Student: The target is DNA-directed RNA polymerases I, II, and III subunit RPABC1, from Mesangiospermae: MASDGDNKRLFRVRRTVLQMLGDRGYSVKDEEIKMKLGNATNGIFVLQKALTGPARTEVAQSKKYHLEVFQEGELLVNITEHHLVPKHELLSDEEKKELLQKYTAHETQLPRIQLTDPVARYYGMKRGQVVKITRQSEVAGEYVTYRYVM

The starting binder is a nanobody: QVQLVESGGGLVQPGGSLRLSCAASGFTSSISIVAWFRQAPGKEREGVSWLDLRGGRTTYVDSVKDRFTISRHNANNTVYLQMNMLKPEDTAIYYCAAGSRDYASPFPGAFDYWGQGTQVTVSS

Here is the predicted structure of the unmutated complex.
Amino acid sequence: MASDGDNKRLFRVRRTVLQMLGDRGYSVKDEEIKMKLGNATNGIFVLQKALTGPARTEVAQSKKYHLEVFQEGELLVNITEHHLVPKHELLSDEEKKELLQKYTAHETQLPRIQLTDPVARYYGMKRGQVVKITRQSEVAGEYVTYRYVM
Amino acid sequence: QVQLVESGGGLVQPGGSLRLSCAASGFTSSISIVAWFRQAPGKEREGVSWLDLRGGRTTYVDSVKDRFTISRHNANNTVYLQMNMLKPEDTAIYYCAAGSRDYASPFPGAFDYWGQGTQVTVSS
Repeated sequence: MASDGDNKRLFRVRRTVLQMLGDRGYSVKDEEIKMKLGNATNGIFVLQKALTGPARTEVAQSKKYHLEVFQEGELLVNITEHHLVPKHELLSDEEKKELLQKYTAHETQLPRIQLTDPVARYYGMKRGQVVKITRQSEVAGEYVTYRYVM
Repeated sequence: QVQLVESGGGLVQPGGSLRLSCAASGFTSSISIVAWFRQAPGKEREGVSWLDLRGGRTTYVDSVKDRFTISRHNANNTVYLQMNMLKPEDTAIYYCAAGSRDYASPFPGAFDYWGQGTQVTVSS
């Protein structure tokens, strides 16, 4: 039987997953957030323990499905709400194209963000995308930078 | 090859001071931030202080602000954490970390390189 602490933990995890899916643009309901999406090609697993090395390799090598794996501990709070974390917005392919054309720039000239970065994982960022990061500066006010996802 | 080696931990009385050192080597141009994290027994690893290597900007969590100072010695590429007015709740293993983000990320996963950690114990 789960304790009150376990129930509160699971509620927090579920709330973060709902927020994460909403922030990714999905329309979600509580009962639709489960481990694996039926016939869909994308899935998010939330596990109590880390996958074994062979299991991680099998998930990463799946050609049929794009699978993301989170541990429960990563989802106890919504990391994008942390006061030190600036606003991150993924650019659409069109917005990325417009950005690079405007500055006569190649994507390799942008500073990078790793796929393993916790914010990159929160938004499900994919290699090749560009993220816009908006910071508040005490001196300059709003300050915008861009990073290429790798 | 990037290496980070912490030193300077130890046992100290409440109100005392310690200075931690993080000797860094092998930094590439993509490394733009050095941070101190700490992990108390039974708790998650948490960020403490950050130094932006490009502009020198420093950031602190509220619980250590005005007591801890992060700094850098350019000649030997060493980052320090001066810890004053230490409290029992500062007891933890302190880790030096380095990464490429341009803001003070509070998340360990935003950092690619880590030292082995050095123990700080504050008790009477």

Tutor: All structures and binding effects here come from computation rather than measurement.

Student: Numbering each chain sequentially, the first trial changes binder Ser100 to Val, Arg101 to Pro, Asp102 to Tyr and Phe107 to Ser. True or false: binding weakens.

Tutor: True, it is predicted to weaken. In the starting CDR3 loop, Arg101 and Asp102 form salt bridges with target Asp117 and Arg147 respectively, Ser100 makes a backbone hydrogen bond to Arg147, and Phe107 rests against target Ile79, His82, Val85 and Pro118. The variant cannot be placed reliably, and no single substitution can be blamed. The starting design remains the current lead.

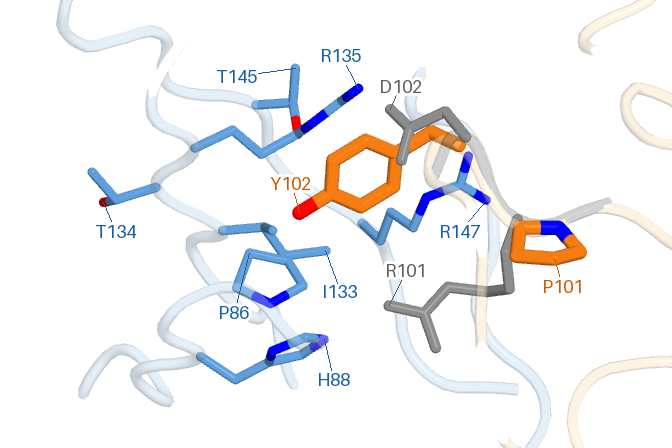
Asp102 to Tyr and Arg101 to Pro are overlaid on the earlier pose, with old side chains gray, new ones orange and target residues, including His88, Arg135 and Arg147, blue. Each close-up shows one of several predicted models, with close polar atoms joined by dashes; a bond that most other predictions lack is treated as absent in the text.

Student: What happens to affinity with binder Arg57 to Gln and Tyr103 to Gln?

Tutor: Predicted affinity falls. In CDR2, Gln57 removes a positive charge near target Arg135, while in CDR3, Gln103 removes a ring lying against target Pro86 and His88. Losing the ring may outweigh any relief from repulsion, but the new pose is uncertain.

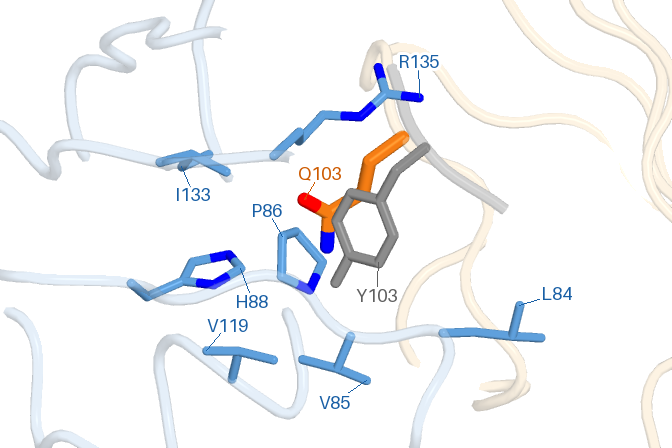
Tyr103 to Gln is overlaid on the earlier pose beside target Pro86 and His88.

Student: What would you expect from binder Tyr103 to Trp alone?

Tutor: Probably weaker binding, with no dependable pose. Tryptophan is still aromatic, so the site by target Pro86 and His88 may need tyrosine's size or its hydroxyl.

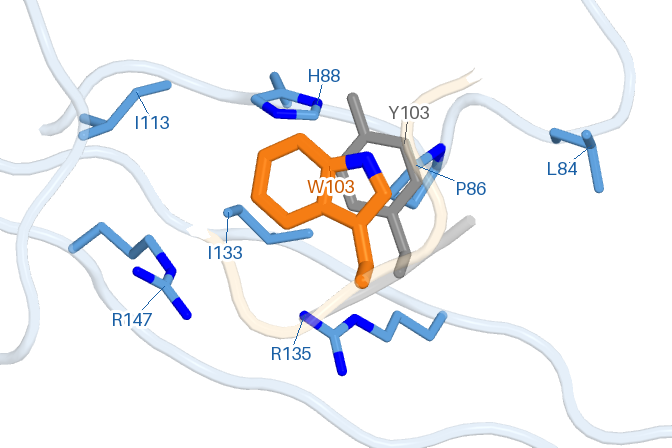
Tyr103 to Trp appears with target Pro86 and His88.

Student: True or false: binder Asp102 to Asn, Tyr103 to Asp, Gly109 to Asn and Asp112 to Thr weaken binding.

Tutor: True, according to the prediction. The charge pairing with target Arg147 goes, as does the tyrosine ring. Binder Gly109 only skims target Thr116 to Pro118, and binder Asp112 skims target Gln114. The new contacts are unresolved, and the effects cannot be separated.

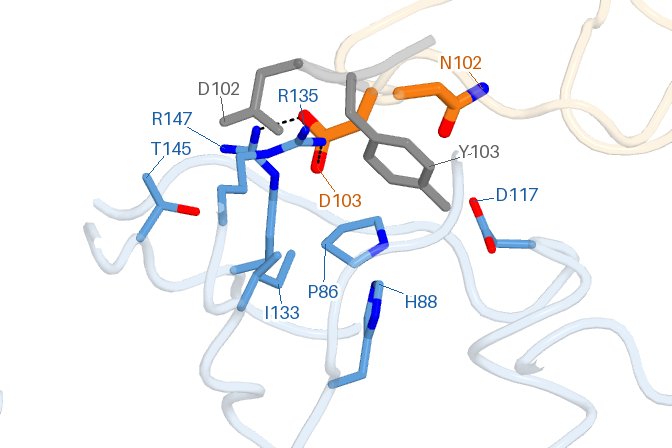
Tyr103 to Asp and Asp102 to Asn appear with target His88, Arg135 and Arg147.

Student: How does affinity respond to binder Thr59 to Arg, Ser100 to Tyr, Arg101 to Leu and Ala104 to Trp?

Tutor: Computed affinity drops. Thr59 and Ala104 lightly touch target Leu84, and Ser100 bonds to target Arg147, so bulky replacements might crowd the interface. Leucine also cannot keep the salt bridge to target Asp117. Without a reliable pose, both explanations are tentative.

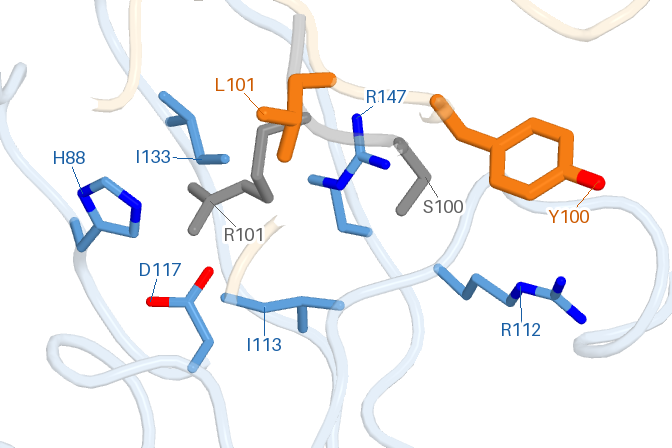
Arg101 to Leu and Ser100 to Tyr appear with target Asp117 and Arg147.

Student: What should binder Arg101 to Ala do, if anything?

Tutor: It is expected to weaken binding. Arginine hydrogen-bonds to target His88, lies against Ile113 and pairs with Asp117, despite the target's positive Arg147 nearby. A methyl group presumably replaces little of this, and no clear pose emerges.

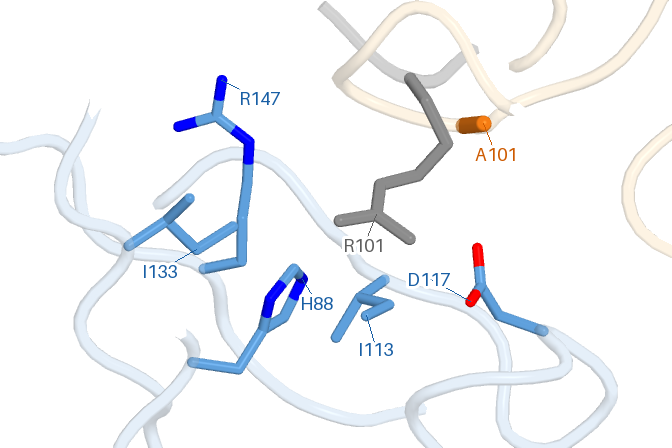
Arg101 to Ala appears with target His88, Ile113 and Asp117.

Student: True or false: binder Tyr103 to Ile makes binding weaker.

Tutor: True, as modelled. Its placement is uncertain, but hydrophobicity alone seems insufficient: a branched side chain may fit target Pro86 and His88 less well than tyrosine's flat ring.

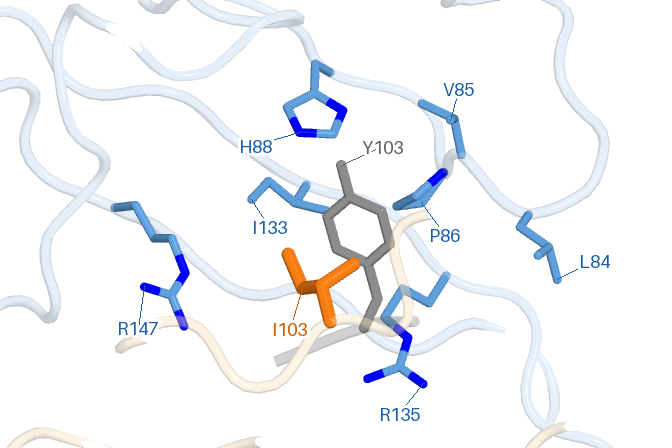
Tyr103 to Ile is overlaid on the earlier pose near target Pro86 and His88.

Student: What happens to affinity with binder Ala104 to Gly?

Tutor: Predicted affinity falls, so the starting design is still the current lead. Alanine only grazes target Leu84 and the variant has no settled pose, so contacts do not explain this. Glycine may make CDR3 too flexible here.

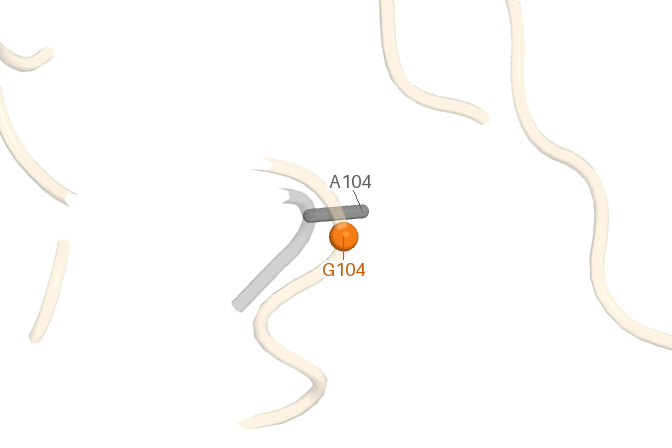
Ala104 to Gly is overlaid on the earlier pose, with no target residue close enough to draw.

Student: What would you expect from binder Arg54 to Glu, Arg101 to Thr, Gly109 to Lys and Asp112 to Glu?

Tutor: Stronger predicted binding, and all four enter the current lead. The longer Glu112 hydrogen-bonds to target Gln114, and Lys109 reaches target Pro118, though near the target's positive Arg121. Thr101 gives up arginine's contacts but removes a like charge beside target Arg147. Glu54 makes no consistent contact, just as Arg54 makes none. Added contacts and reduced repulsion may both help, but no substitution is isolated.

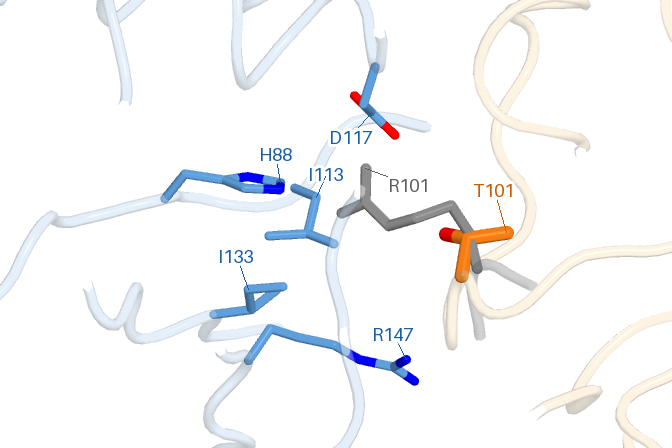
Arg101 to Thr appears with target His88, Asp117 and Arg147.

Student: True or false: binder Tyr103 to Asn and Phe107 to Ile weaken binding.

Tutor: True, and the predicted loss is large, with no trustworthy pose. Tyr103 covers target Pro86 and His88, while Phe107 covers target Ile79, Val85 and Pro118. Smaller side chains probably cannot fill this largely nonpolar surface as the rings do.

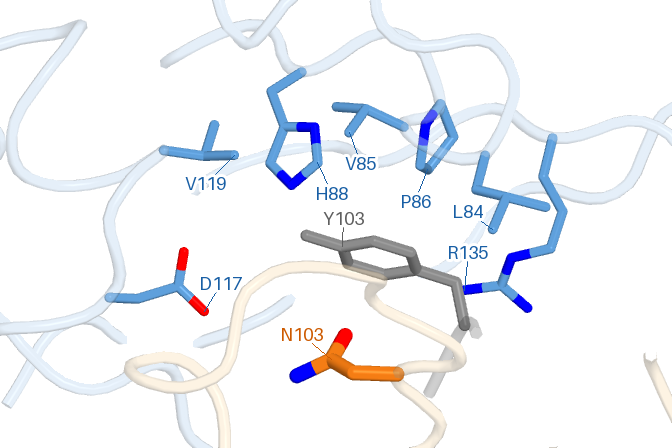
Tyr103 to Asn is overlaid on the earlier pose near target Val85, Pro86 and His88.

Student: How does affinity change with binder Asp102 to Phe?

Tutor: Modelled affinity falls. Phenylalanine keeps the backbone hydrogen bond to target Arg135 and lies against target Ile133, Arg135, Thr145 and Arg147, but loses aspartate's hydrogen bond to Thr145 and salt bridge with Arg147. A bulky nonpolar ring seems poorly suited to this mostly polar patch.

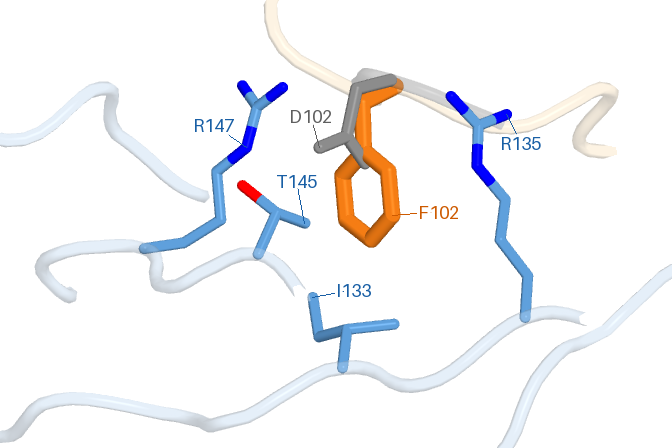
Asp102 to Phe appears with target Ile133, Arg135, Thr145 and Arg147.

Student: What do you expect of binder Ser32 to Lys, Ser100 to Lys, Pro106 to Phe and Lys109 to Arg?

Tutor: I expect much weaker binding. Both serines lie near target Arg147, which could repel lysines, and position 109 stays positive where lysine neighbours target Arg121. Pro106 nestles against target His82, Leu84 and Val85, and may also shape the loop. The variant cannot be positioned with confidence, so the cause stays open.

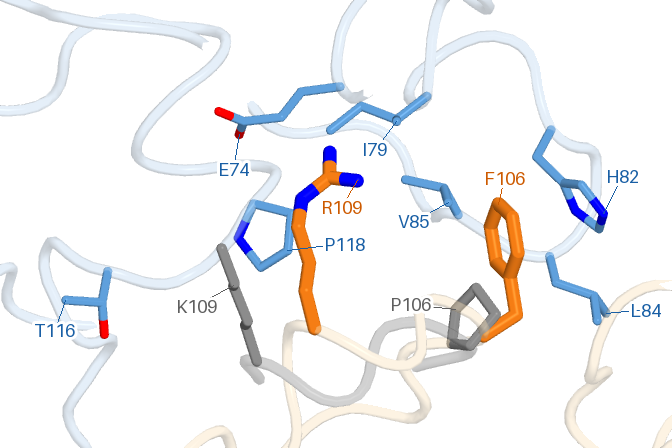
Pro106 to Phe and Lys109 to Arg appear with target His82, Leu84 and Pro118.

Student: True or false: binder Asp102 to Gly weakens binding.

Tutor: False, predicted binding strengthens, and Gly102 joins the current lead. The side-chain bonds to target Thr145 and Arg147 vanish, but the backbone hydrogen bond to target Arg135 survives. Binder Lys109 also no longer sits close to target Arg121. Perhaps having no side chain lets the loop settle better, outweighing the lost salt bridge.

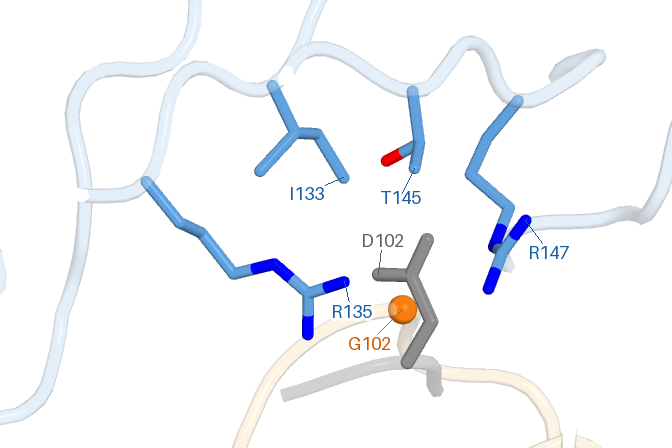
Asp102 to Gly appears with target Arg135, Thr145 and Arg147.

Student: What happens to affinity with binder Glu112 to Asp?

Tutor: Predicted affinity holds about steady, and the current lead keeps Glu112. The shorter aspartate still rests against target Gln114 without the hydrogen bond, suggesting that this bond adds little.

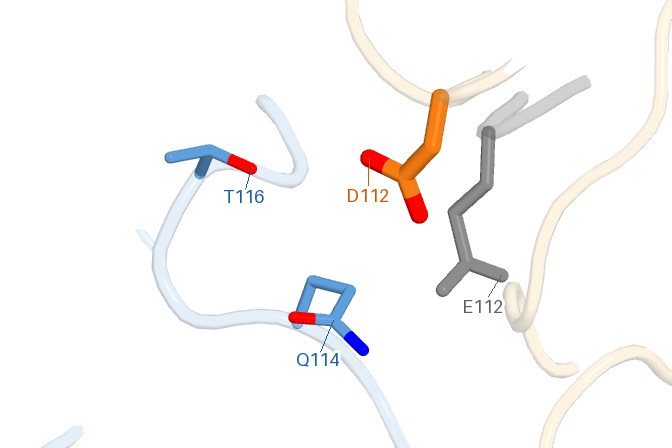
Glu112 to Asp appears with target Gln114 and Thr116.

Student: What would binder Thr59 to Ile do to binding?

Tutor: It is expected to strengthen it, and Ile59 is carried forward. Both residues merely brush target Leu84, so local contacts do not explain the gain. Elsewhere in CDR2, Glu54 gains a salt bridge with target Arg147, and binder Arg57 is no longer close to target Arg135, which may reflect a favorable loop shift.

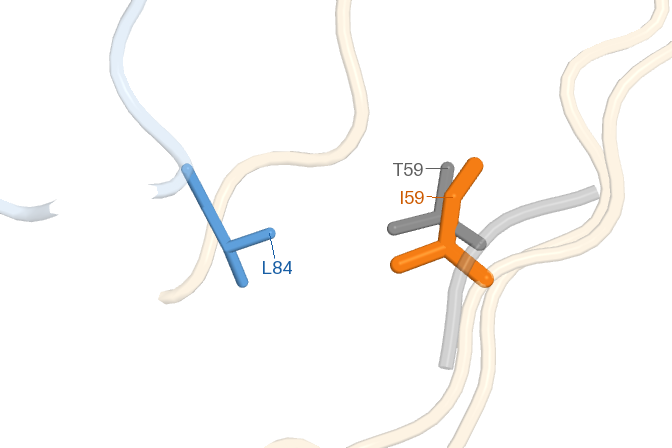
Thr59 to Ile appears with target Leu84.

Student: True or false: binder Ser32 to Asn weakens binding.

Tutor: True, in the prediction. In the current lead, this CDR1 serine hydrogen-bonds to target Arg147, which asparagine hardly contacts. Binder Glu54 loses its bridge to Arg147, and binder Arg57 loses a bond to the backbone of target Gln136 and again approaches target Arg135. These wider changes may outweigh a regained bond between binder Glu112 and target Gln114.

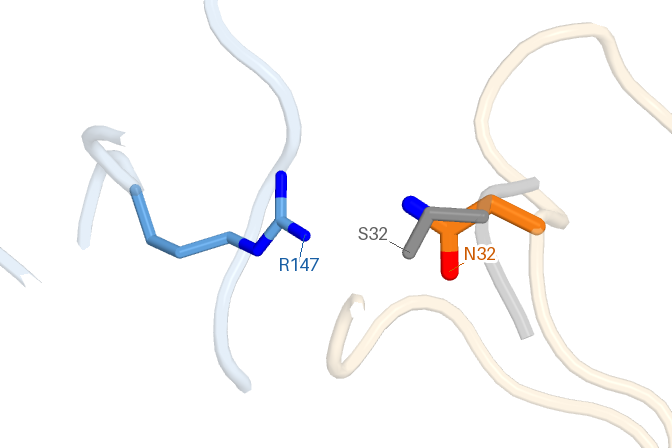
Ser32 to Asn appears with target Arg147.

Student: Where does affinity go with binder Ser32 to Ala and Gly56 to Gln?

Tutor: Computed affinity rises, and both join the current lead. Alanine also gives up the hydrogen bond to target Arg147, so that bond seems dispensable, and small size may matter more. Gln56 has no persistent target contact. Binder Glu54 gains a hydrogen bond to target Thr145, and binder Tyr103 now leans on target Asp117. Either substitution could be responsible.

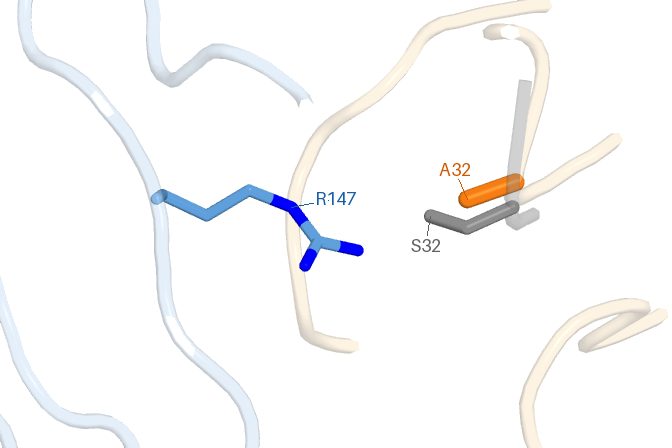
Ser32 to Ala appears with target Arg147.

Student: What would you expect from binder Ala32 to Asn, Thr101 to Pro, Gly102 to Asp and Lys109 to Gln?

Tutor: Far weaker predicted binding, so none is kept. Pro101 loses threonine's backbone hydrogen bond to target Arg147, and Gln109 trades lysine's backbone bond to target Thr116 for contact with target Pro118. Position 32 still just grazes Arg147. Asp102 bonds to target Arg135, Thr145 and Arg147, but binder Asp52 and Glu54 lose their bridges to Arg135, and Glu54 its bond to Thr145. The added acid may compete with CDR2 for the same partners, though its effect is not isolated.

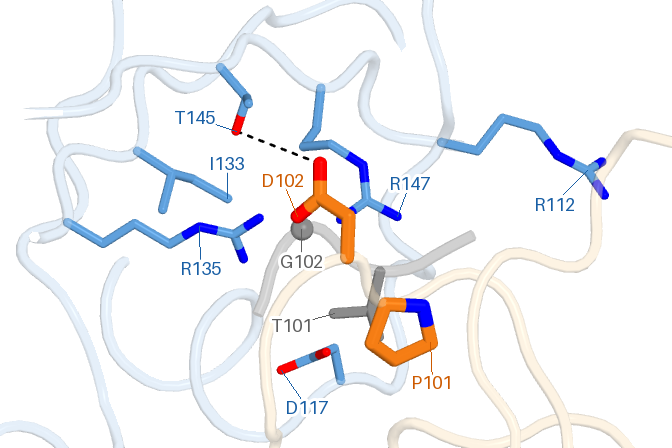
Gly102 to Asp and Thr101 to Pro appear with target Arg135, Thr145 and Arg147.

Student: Which design is best overall?

Tutor: The one carrying Ser32 to Ala, Arg54 to Glu, Gly56 to Gln, Thr59 to Ile, Arg101 to Thr, Asp102 to Gly, Gly109 to Lys and Asp112 to Glu. It has a confidently modelled interface and is predicted to bind far better than the start: QVQLVESGGGLVQPGGSLRLSCAASGFTSSIAIVAWFRQAPGKEREGVSWLDLEGQRTIYVDSVKDRFTISRHNANNTVYLQMNMLKPEDTAIYYCAAGSTGYASPFPKAFEYWGQGTQVTVSS

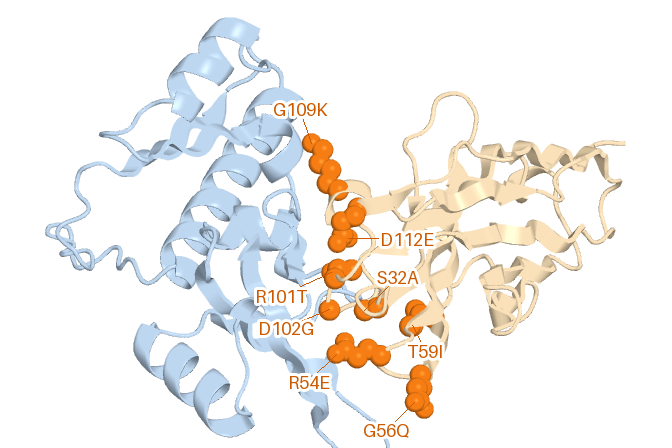
The final complex shows the target in pale blue and the binder in pale orange, with side chains that differ from the start as orange spheres.

Student: What does this target want from a binder?

Tutor: The predictions favor keeping the CDR3 rings: Tyr103 against target Val85, Pro86, His88 and Asp117, Pro106 against target His82 and Leu84, and Phe107 against target Ile79, Val85 and Pro118. Binder Trp50 also covers Leu84.

Around target Arg135 and Arg147, they favor acids in CDR2, Asp52 and Glu54, together with backbone hydrogen bonds from the binder's small Ser100, Thr101 and Gly102. Binder Lys109 contacts target Thr116, and either acid at binder position 112 suits target Gln114. A small residue at binder position 32 and isoleucine at 59 also appear favorable, perhaps indirectly.

They argue against replacing binder Tyr103, putting a bulky ring or an acid at 102, or placing glycine at 104, and more tentatively against adding positive charge near the target's arginines.